Substitutions in an antibody Fv modeled against a Halogeometricum borinquense protein

The target was the colicin D immunity protein domain-containing protein of Halogeometricum borinquense.

Target sequence (residues written without a prefix): MENSGRHGNSAGSKKSTCLPQEISENNMAEKTIIKKYINPLQRYTEGEMSASELSTGYLEEFKNESQGFSEETYQILQNMFRKSDAYCEPEIREDVRGSIGEQELLEAATQTIKKLEERLERIDS

Starting Fv (heavy chain H: and light chain L:, each numbered sequentially): VH: QVQLVQSGAELKKPGSSVKVSCKASGYTFTSGSINWVKQAPGQGLEWIGRIVIRVNDTHYNQDFKDKATLTVDKSTNTAYMELSSLRSEDTAVYYCARGTLDGLLDWGQGTLVTVSS VL: DIQMTQSPSTLSASVGDRVTITCKASENIDYYPSWYQQKPGKAPKLLIYGDNKLHTGVPSRFSGSGSGTDFTLTISSLQPDDFATYYCGQRYLSLYTFGQGTKVEVK

Folding the sequences together gives this model.
Amino acid sequence: MENSGRHGNSAGSKKSTCLPQEISENNMAEKTIIKKYINPLQRYTEGEMSASELSTGYLEEFKNESQGFSEETYQILQNMFRKSDAYCEPEIREDVRGSIGEQELLEAATQTIKKLEERLERIDS
Amino acid sequence: QVQLVQSGAELKKPGSSVKVSCKASGYTFTSGSINWVKQAPGQGLEWIGRIVIRVNDTHYNQDFKDKATLTVDKSTNTAYMELSSLRSEDTAVYYCARGTLDGLLDWGQGTLVTVSS
Amino acid sequence: DIQMTQSPSTLSASVGDRVTITCKASENIDYYPSWYQQKPGKAPKLLIYGDNKLHTGVPSRFSGSGSGTDFTLTISSLQPDDFATYYCGQRYLSLYTFGQGTKVEVK
């Protein structure tokens, strides 16, 4: 894993020695983070959580995230962050430029889950 | 009060198919999932798959991917499981269960499917 | 996929005994399993879910514990109503897996 070009969380230099244990620890930490984000997304898509609850919770979780990600994982989570940030309730949606509704948020969450599960499968192999 | 009421027992010949129904009441049907579970005589519980009602997505145990097909009719709050190409090892009680990420909360009474010549 | 291995397969106990059933996951699980009770001819019922929470109406003699790969259902003082078969169940991503079951029978 590289740390340069990622969102400023950094562990070392480009001249690293890739040890099996270090790779395994990074994969374990990344797997844990991915599962943490999948859970609320699944609760939303499965009807256990409202669009407003997901949007608010996802924004808070991602803003407070201090862990480093691989670039692929970061891009997946950042895209979902953008969709969550764009969500507006029906009462104000027409007044907010670039806003999205519940159907678009549901589609975004569904695709995010799929991409994160595919990422997990590649980490495990 | 949550209830899942399944269709009655079925006696089938090998090679045929069967469609088991699971009618839900007492909760918002689009909240959560309907899961299907097999229990062969004297055996444990085996998860077949789940249909997520809100988005109509299905997820299957790999062992049942070519055996079971899960569907839902939202207008009647009814989930269905179809088993194809029935064989004697498909003889079992089949349960439907309402699921959330926290587990399988409410269970139907079970449907006995018997496959014999 | 996650495999859940229960032990023991069968357990003989007397009323009043402390009963311990274990469920081992094939890899580290970030969540607790659920636990189910089944009596002959009846559907399973949920006992424990989430962060080892008791389902509504489940007596406080039931408890869940464990972490990582090793999880335990405990009955602190076995009652006559507790002779049954018990299953752990675990959701992992979009899939679900049961342990093979533990029958608790009269000694």
């Amino acid at each position: 894993m590289e740390n340069s070009g990622r969102h400023g969380n950094s562990a070392g230099s480009k001249k690293s020695t890739c040890l099996p244990q270090e790779i395994s620890e990074n994969n374990m930490a990344e797997k844990t983070i991915i599962k943490k984000y999948i859970n609320p997304l699944q609760r939303y898509t499965e009807g256990e959580m409202s669009a407003s609850e997901l949007s608010t919770g996802y924004l808070e979780e991602f803003k407070n995230e201090s862990q480093g990600f691989s670039e692929e994982t970061y891009q997946i989570l950042q895209n979902m962050f953008r969709k969550s940030d764009a969500y507006c309730e029906p009462e104000i949606r027409e007044d907010v430029r670039g806003s999205i509704g519940e159907q678009e948020l549901l589609e975004a969450a569904t695709q995010t889950i799929k991409k994160l599960e595919e990422r997990l499968e590649r980490i495990d192999s | 009060q949550v209830q899942l009421v399944q269709s009655g027992a079925e006696l089938k010949k090998p090679g045929s198919s069967v469609k088991v129904s699971c009618k839900a009441s007492g909760y918002t049907f689009t909240s959560g999932s309907i899961n299907w579970v097999k229990q062969a005589p004297g055996q444990g519980l085996e998860w077949i798959g789940r249909i997520v009602i809100r988005v109509n997505d299905t997820h299957y145990n790999q062992d049942f991917k070519d055996k079971a097909t899960l569907t839902v009719d939202k207008s009647t709050n009814t989930a269905y499981m179809e088993l194809s190409s029935l064989r004697s090892e498909d003889t079992a009680v089949y349960y439907c269960a309402r699921g959330t990420l926290d587990g399988l909360l409410d269970w139907g009474q079970g449907t006995l499917v018997t496959v014999s010549s | 996929d996650i495999q859940m291995t229960q032990s023991p397969s069968t357990l003989s106990a007397s009323v009043g005994d402390r009963v311990t059933i274990t469920c081992k996951a094939s890899e580290n699980i970030d969540y607790y399993p659920s636990w189910y009770q089944q009596k002959p001819g009846k559907a399973p019922k949920l006992l424990i879910y989430g962060d080892n929470k008791l389902h509504t109406g489940v007596p406080s003699r039931f408890s869940g514990s464990g972490s990582g790969t090793d999880f335990t259902l405990t009955i602190s003082s076995l009652q006559p109503d507790d002779f049954a078969t018990y299953y752990c169940g675990q959701r992992y991503l979009s899939l679900y897996t049961f342990g093979q079951g533990t029958k608790v029978e009269v000694k």

All structures and effects on binding described here were computed, and none was tested experimentally.

The H:T100I design was predicted to bind about as well as the starting Fv, which remained the working design. In CDR-H3, threonine and isoleucine both rested against E48 in a target loop, suggesting that this contact did not need the hydroxyl. Elsewhere, the L:D30 salt bridge to K35 and the L:R91 hydrogen bond to Q42 disappeared without evident cost.

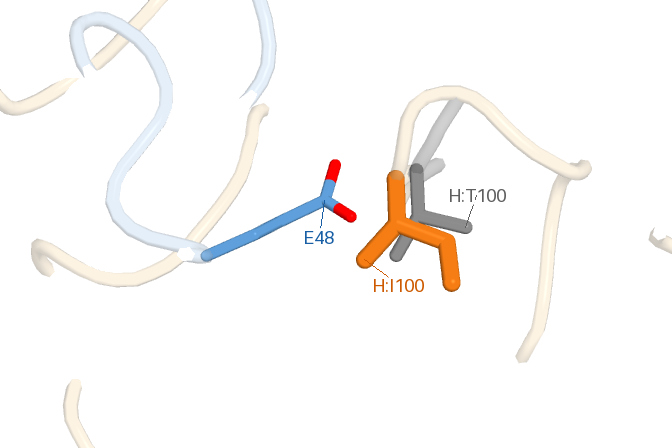
H:T100I beside target E48, with the old side chain in gray, the new one in orange and target residues in blue. Only one of the repeated predictions is pictured each time, with dashes for its possible hydrogen bonds; the discussion ignores those that don't recur across predictions.

H:L101I was disfavored by the calculation and was not retained. This CDR-H3 leucine lay across N39, Q42 and R43 on a target helix, while its backbone hydrogen-bonded to E48. Isoleucine kept that bond but shifted its side-chain contact from N39 to E48. Branching nearer the backbone may have suited the helix surface less well, even though L:Y31 gained a hydrogen bond to N39.

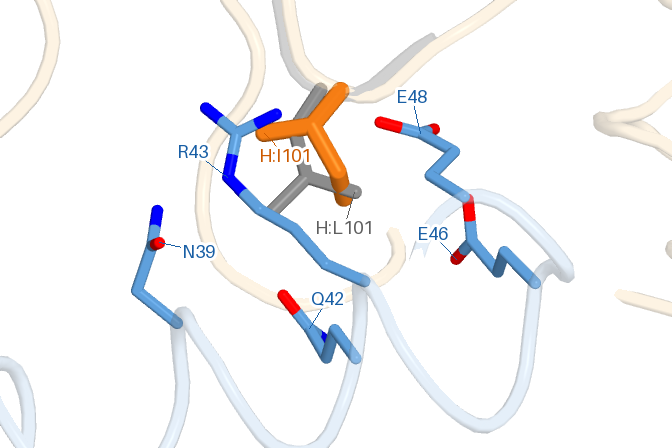
H:L101I with target N39, Q42, R43, E46 and E48.

H:D102N gave a far poorer predicted binder and was discarded. The CDR-H3 aspartate had formed a salt bridge with R43, whereas the similarly sized but neutral asparagine made no persistent contact with the target. The L:R91 hydrogen bond to Q42 was also lost. Pairing with R43 apparently outweighed any repulsion between the aspartate and nearby E48.

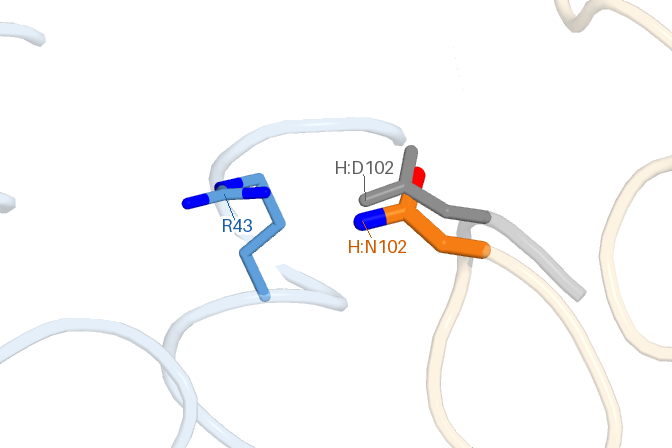
H:D102N beside target R43.

With H:L101W, predicted binding was essentially unchanged, and leucine was kept. Tryptophan preserved the contacts with N39, Q42 and R43 and the backbone bond to E48, and added a hydrogen bond to Q42. The site thus seemed to have room for a large aromatic ring, but the extra bond brought no clear benefit.

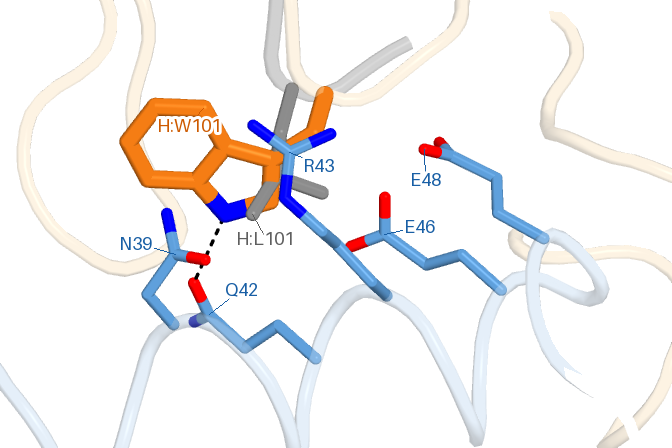
H:L101W with target N39, Q42, R43, E46 and E48.

The H:G32R+H:R54K design was predicted to bind worse, and neither substitution was adopted. In CDR-H1, the glycine's backbone hydrogen bond to the E46 backbone gave way to glancing arginine contacts with E46, G47 and E48, and H:S31 lost its bond to the G47 backbone. In CDR-H2, lysine preserved the original arginine's bond to the Y44 backbone and also touched L106.

The changes extended further. H:L101 left N39, H:R50 paired with E46, and L:R91 bonded to N39 while approaching the similarly charged R43. This rearrangement may explain the decline, but the cost could not be assigned to either substitution alone.

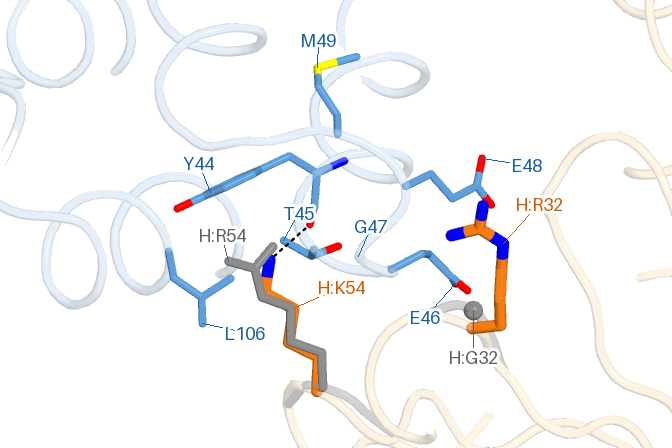
H:G32R+H:R54K with target residues Y44 through M49 and L106.

The calculation disfavored L:S94Y, so serine stayed at this CDR-L3 position. Tyrosine maintained the hydrogen bond to helical E117 and added contact with that residue, which did not explain the poorer result. Elsewhere, H:L101 lost contact with Q42 and H:R50 formed a salt bridge with E46, hinting that the larger ring disturbed the fit of neighboring loops.

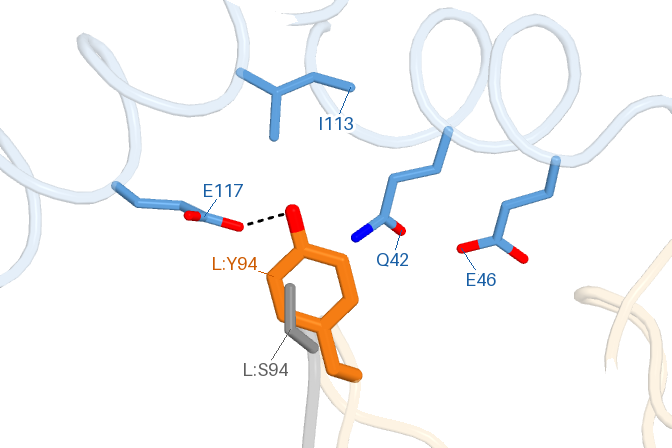
L:S94Y with target Q42, E46, I113 and E117.

H:D102E was a poorer predicted binder than the working design and was set aside. Glutamate still formed the salt bridge with R43 and no longer sat close to the negative charge of E48, so the contacts alone did not account for the loss. Together with the larger penalty for asparagine, the result suggested that charge mattered most here and that the shorter aspartate placed it better.

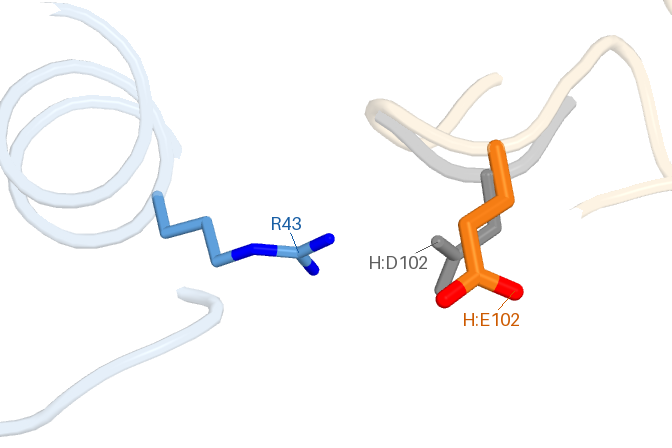
H:D102E beside target R43.

L:R91L was predicted to weaken binding and was not carried forward. The CDR-L3 arginine had hydrogen-bonded to Q42 and formed a salt bridge with E46, one helical turn away. Leucine, which could supply neither interaction, made no lasting target contact, and L:L93 lost its backbone bond to Q42. H:R50 and H:L101 engaged E46 instead, apparently without making up for the missing arginine.

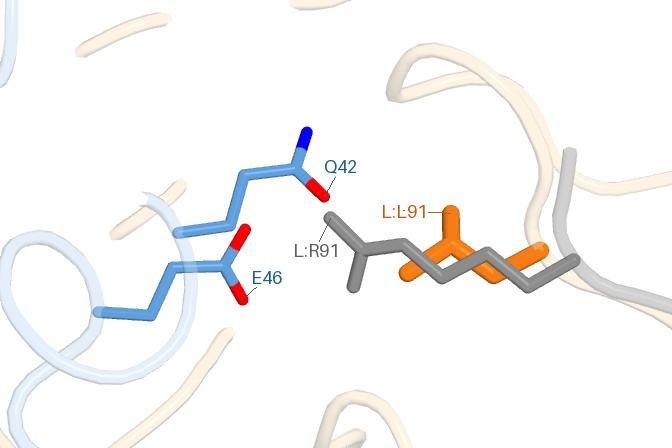
L:R91L with target Q42 and E46.

L:Y92D was favored by the calculation and became the working design. This CDR-L3 tyrosine had lain against helical K35, and aspartate replaced that contact with a salt bridge. Its neighbor L:L93 gained contacts with K35 and I38, while the L:D30 bridge to K35 and the L:S94 bond to E117 were lost. The lysine had thus changed acidic partners, and pairing it with CDR-L3 may have seated that loop more closely on the helix.

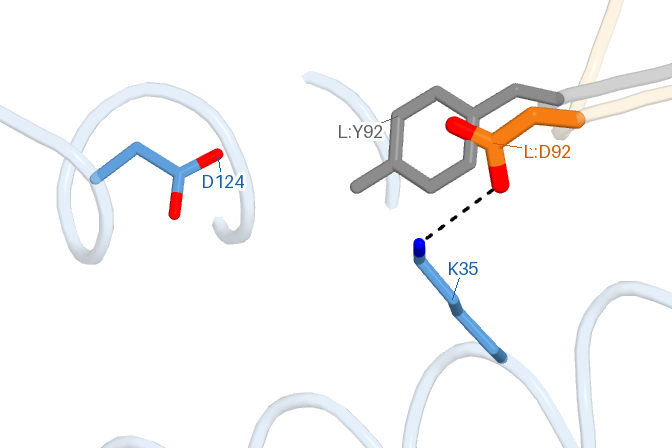
L:Y92D with target K35 and D124.

Introduced into this new background, L:R91G was strongly disfavored by the calculation and was dropped. The arginine had still been paired with E46, but with glycine the complex could not be modeled reliably, so no new contacts could be described. As with leucine, loss of the positive charge was a plausible cause, perhaps compounded here by greater loop flexibility.

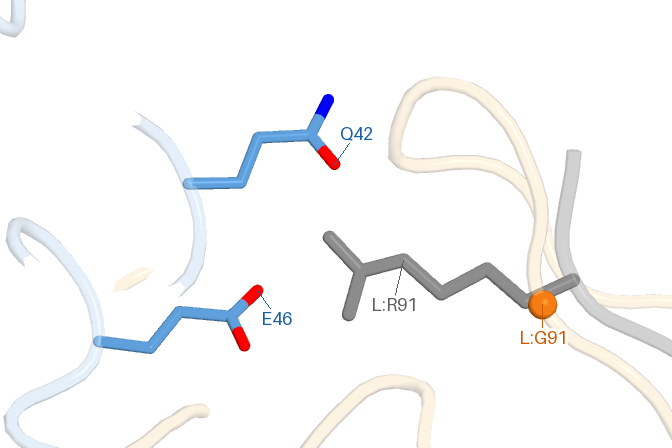
L:R91G with target Q42 and E46.

The H:V55I+L:L93V design was predicted to bind better and became the working design, with L:Y92D retained. In CDR-H2, the slightly larger isoleucine kept valine's hydrophobic contact with helical L106. In CDR-L3, the smaller valine preserved leucine's contacts with K35 and I38 and its backbone bond to Q42, but touched E117 in place of L120. L:S94 recovered its hydrogen bond to E117, and L:E27 in CDR-L1 gained a salt bridge with K31. A better fit of the light chain could have contributed, although neither substitution was examined alone.

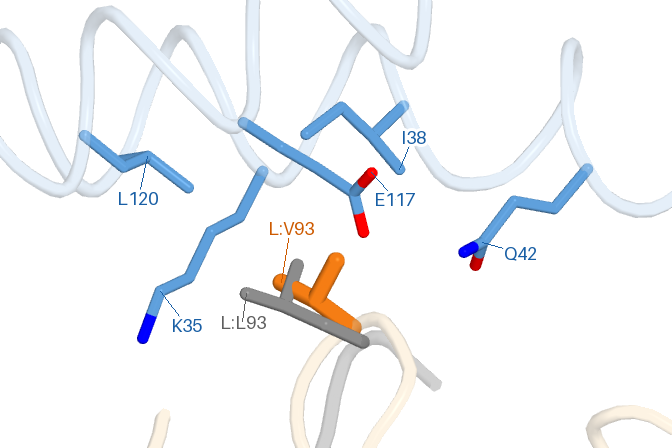
L:L93V with target K35, I38, Q42, E117 and L120.

H:T100I, applied to the updated working design, left predicted binding about the same and was not kept. Isoleucine again took over threonine's contact with E48. This time H:D102 was no longer near the like charge of E48, yet no gain followed, consistent with that repulsion being minor.

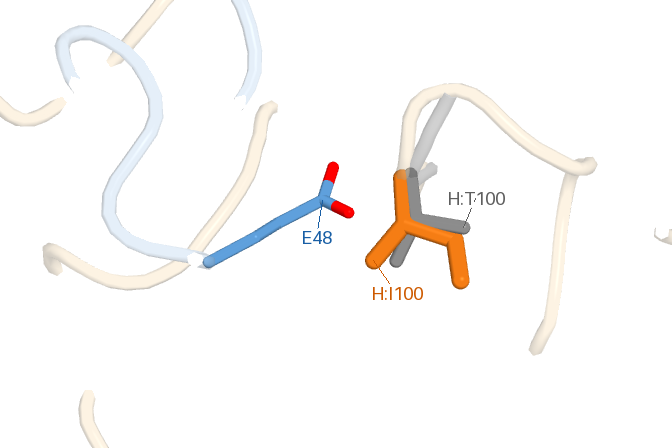
H:T100I beside target E48.

The calculation neither favored nor disfavored H:G32Y, and glycine was retained. Tyrosine only grazed E46, and the backbone bond to that residue was lost, along with the H:S31 bond to G47. The same bonds had disappeared in H:G32R+H:R54K, so their loss alone was unlikely to explain that design's poorer result.

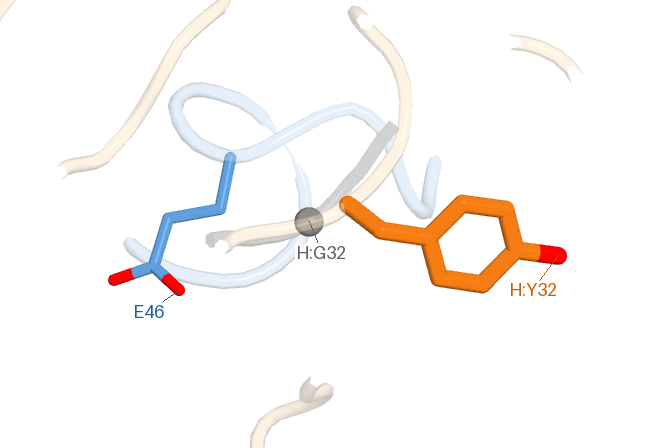
H:G32Y beside target E46.

H:S33T was a comparable predicted binder and did not replace the working design. This CDR-H1 serine had no consistent target contact, whereas threonine, with its extra methyl group, reached E46. H:S31 again lost its bond to the G47 backbone. The changes may have offset each other, or both may have mattered little.

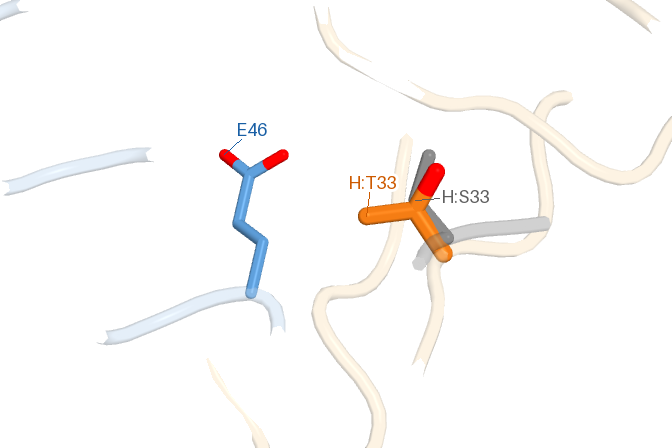
H:S33T beside target E46.

H:L101I+L:D30E made no appreciable difference to predicted binding, and the working design was left unchanged. As before, isoleucine exchanged contact with N39 for contact with E48, keeping Q42, R43 and the backbone bond. In CDR-L1, aspartate had only brushed helical T32, while the longer glutamate lay against it and formed a hydrogen bond. L:Y31 also gained contact with N39. These additions may have balanced the cost seen earlier for H:L101I, but the background also differed, so L:D30E could not be credited on its own.

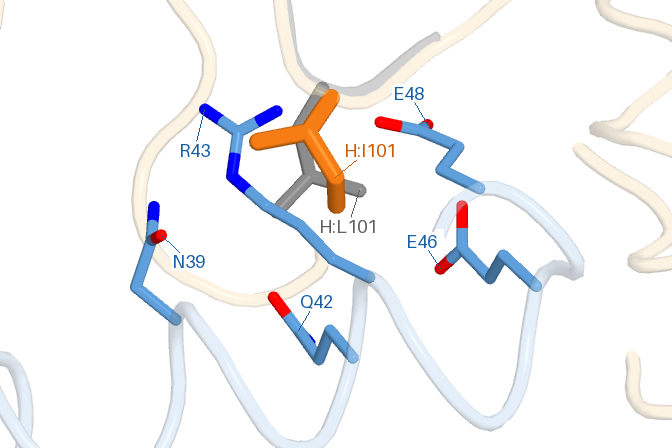
H:L101I with target N39, Q42, R43, E46 and E48.

The best design overall carried H:V55I+L:Y92D+L:L93V. It was predicted to bind far better than the starting Fv, and its interface was modeled with confidence.

Final Fv: VH: QVQLVQSGAELKKPGSSVKVSCKASGYTFTSGSINWVKQAPGQGLEWIGRIVIRINDTHYNQDFKDKATLTVDKSTNTAYMELSSLRSEDTAVYYCARGTLDGLLDWGQGTLVTVSS VL: DIQMTQSPSTLSASVGDRVTITCKASENIDYYPSWYQQKPGKAPKLLIYGDNKLHTGVPSRFSGSGSGTDFTLTISSLQPDDFATYYCGQRDVSLYTFGQGTKVEVK

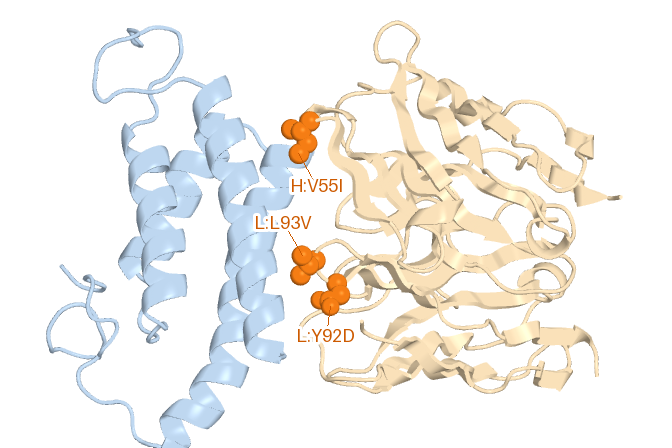
The final complex, with the target in pale blue, the binder in pale orange and side chains that differ from the start as orange spheres.

Overall, the predictions favored complementary charges along the target helix running through K35, R43 and E46. The preferred partners were aspartate at L:92 for K35, aspartate at H:102 for R43, and arginine at L:91 for E46, with an additional bond to Q42. Between these charges, leucine at H:101 covered N39, Q42 and R43, and tryptophan served about equally well. Aliphatic side chains suited L:93, near I38, and H:55, against L106, where valine and isoleucine, respectively, were favored as a pair. A small polar serine at L:94 sufficed for E117. The final model also paired L:E27 with K31 and H:R54 with target E102 and the Y44 backbone, although their separate contributions were not established.

The calculations argued against neutralizing or lengthening H:D102, replacing L:R91 with an uncharged residue, placing a bulky ring at L:94, or introducing H:G32R+H:R54K or H:L101I alone. Single substitutions at H:32, H:33 and H:100, facing E46 and the adjoining loop, were tolerated without predicted gain, and an added hydrogen bond or contact did not by itself make a better predicted binder.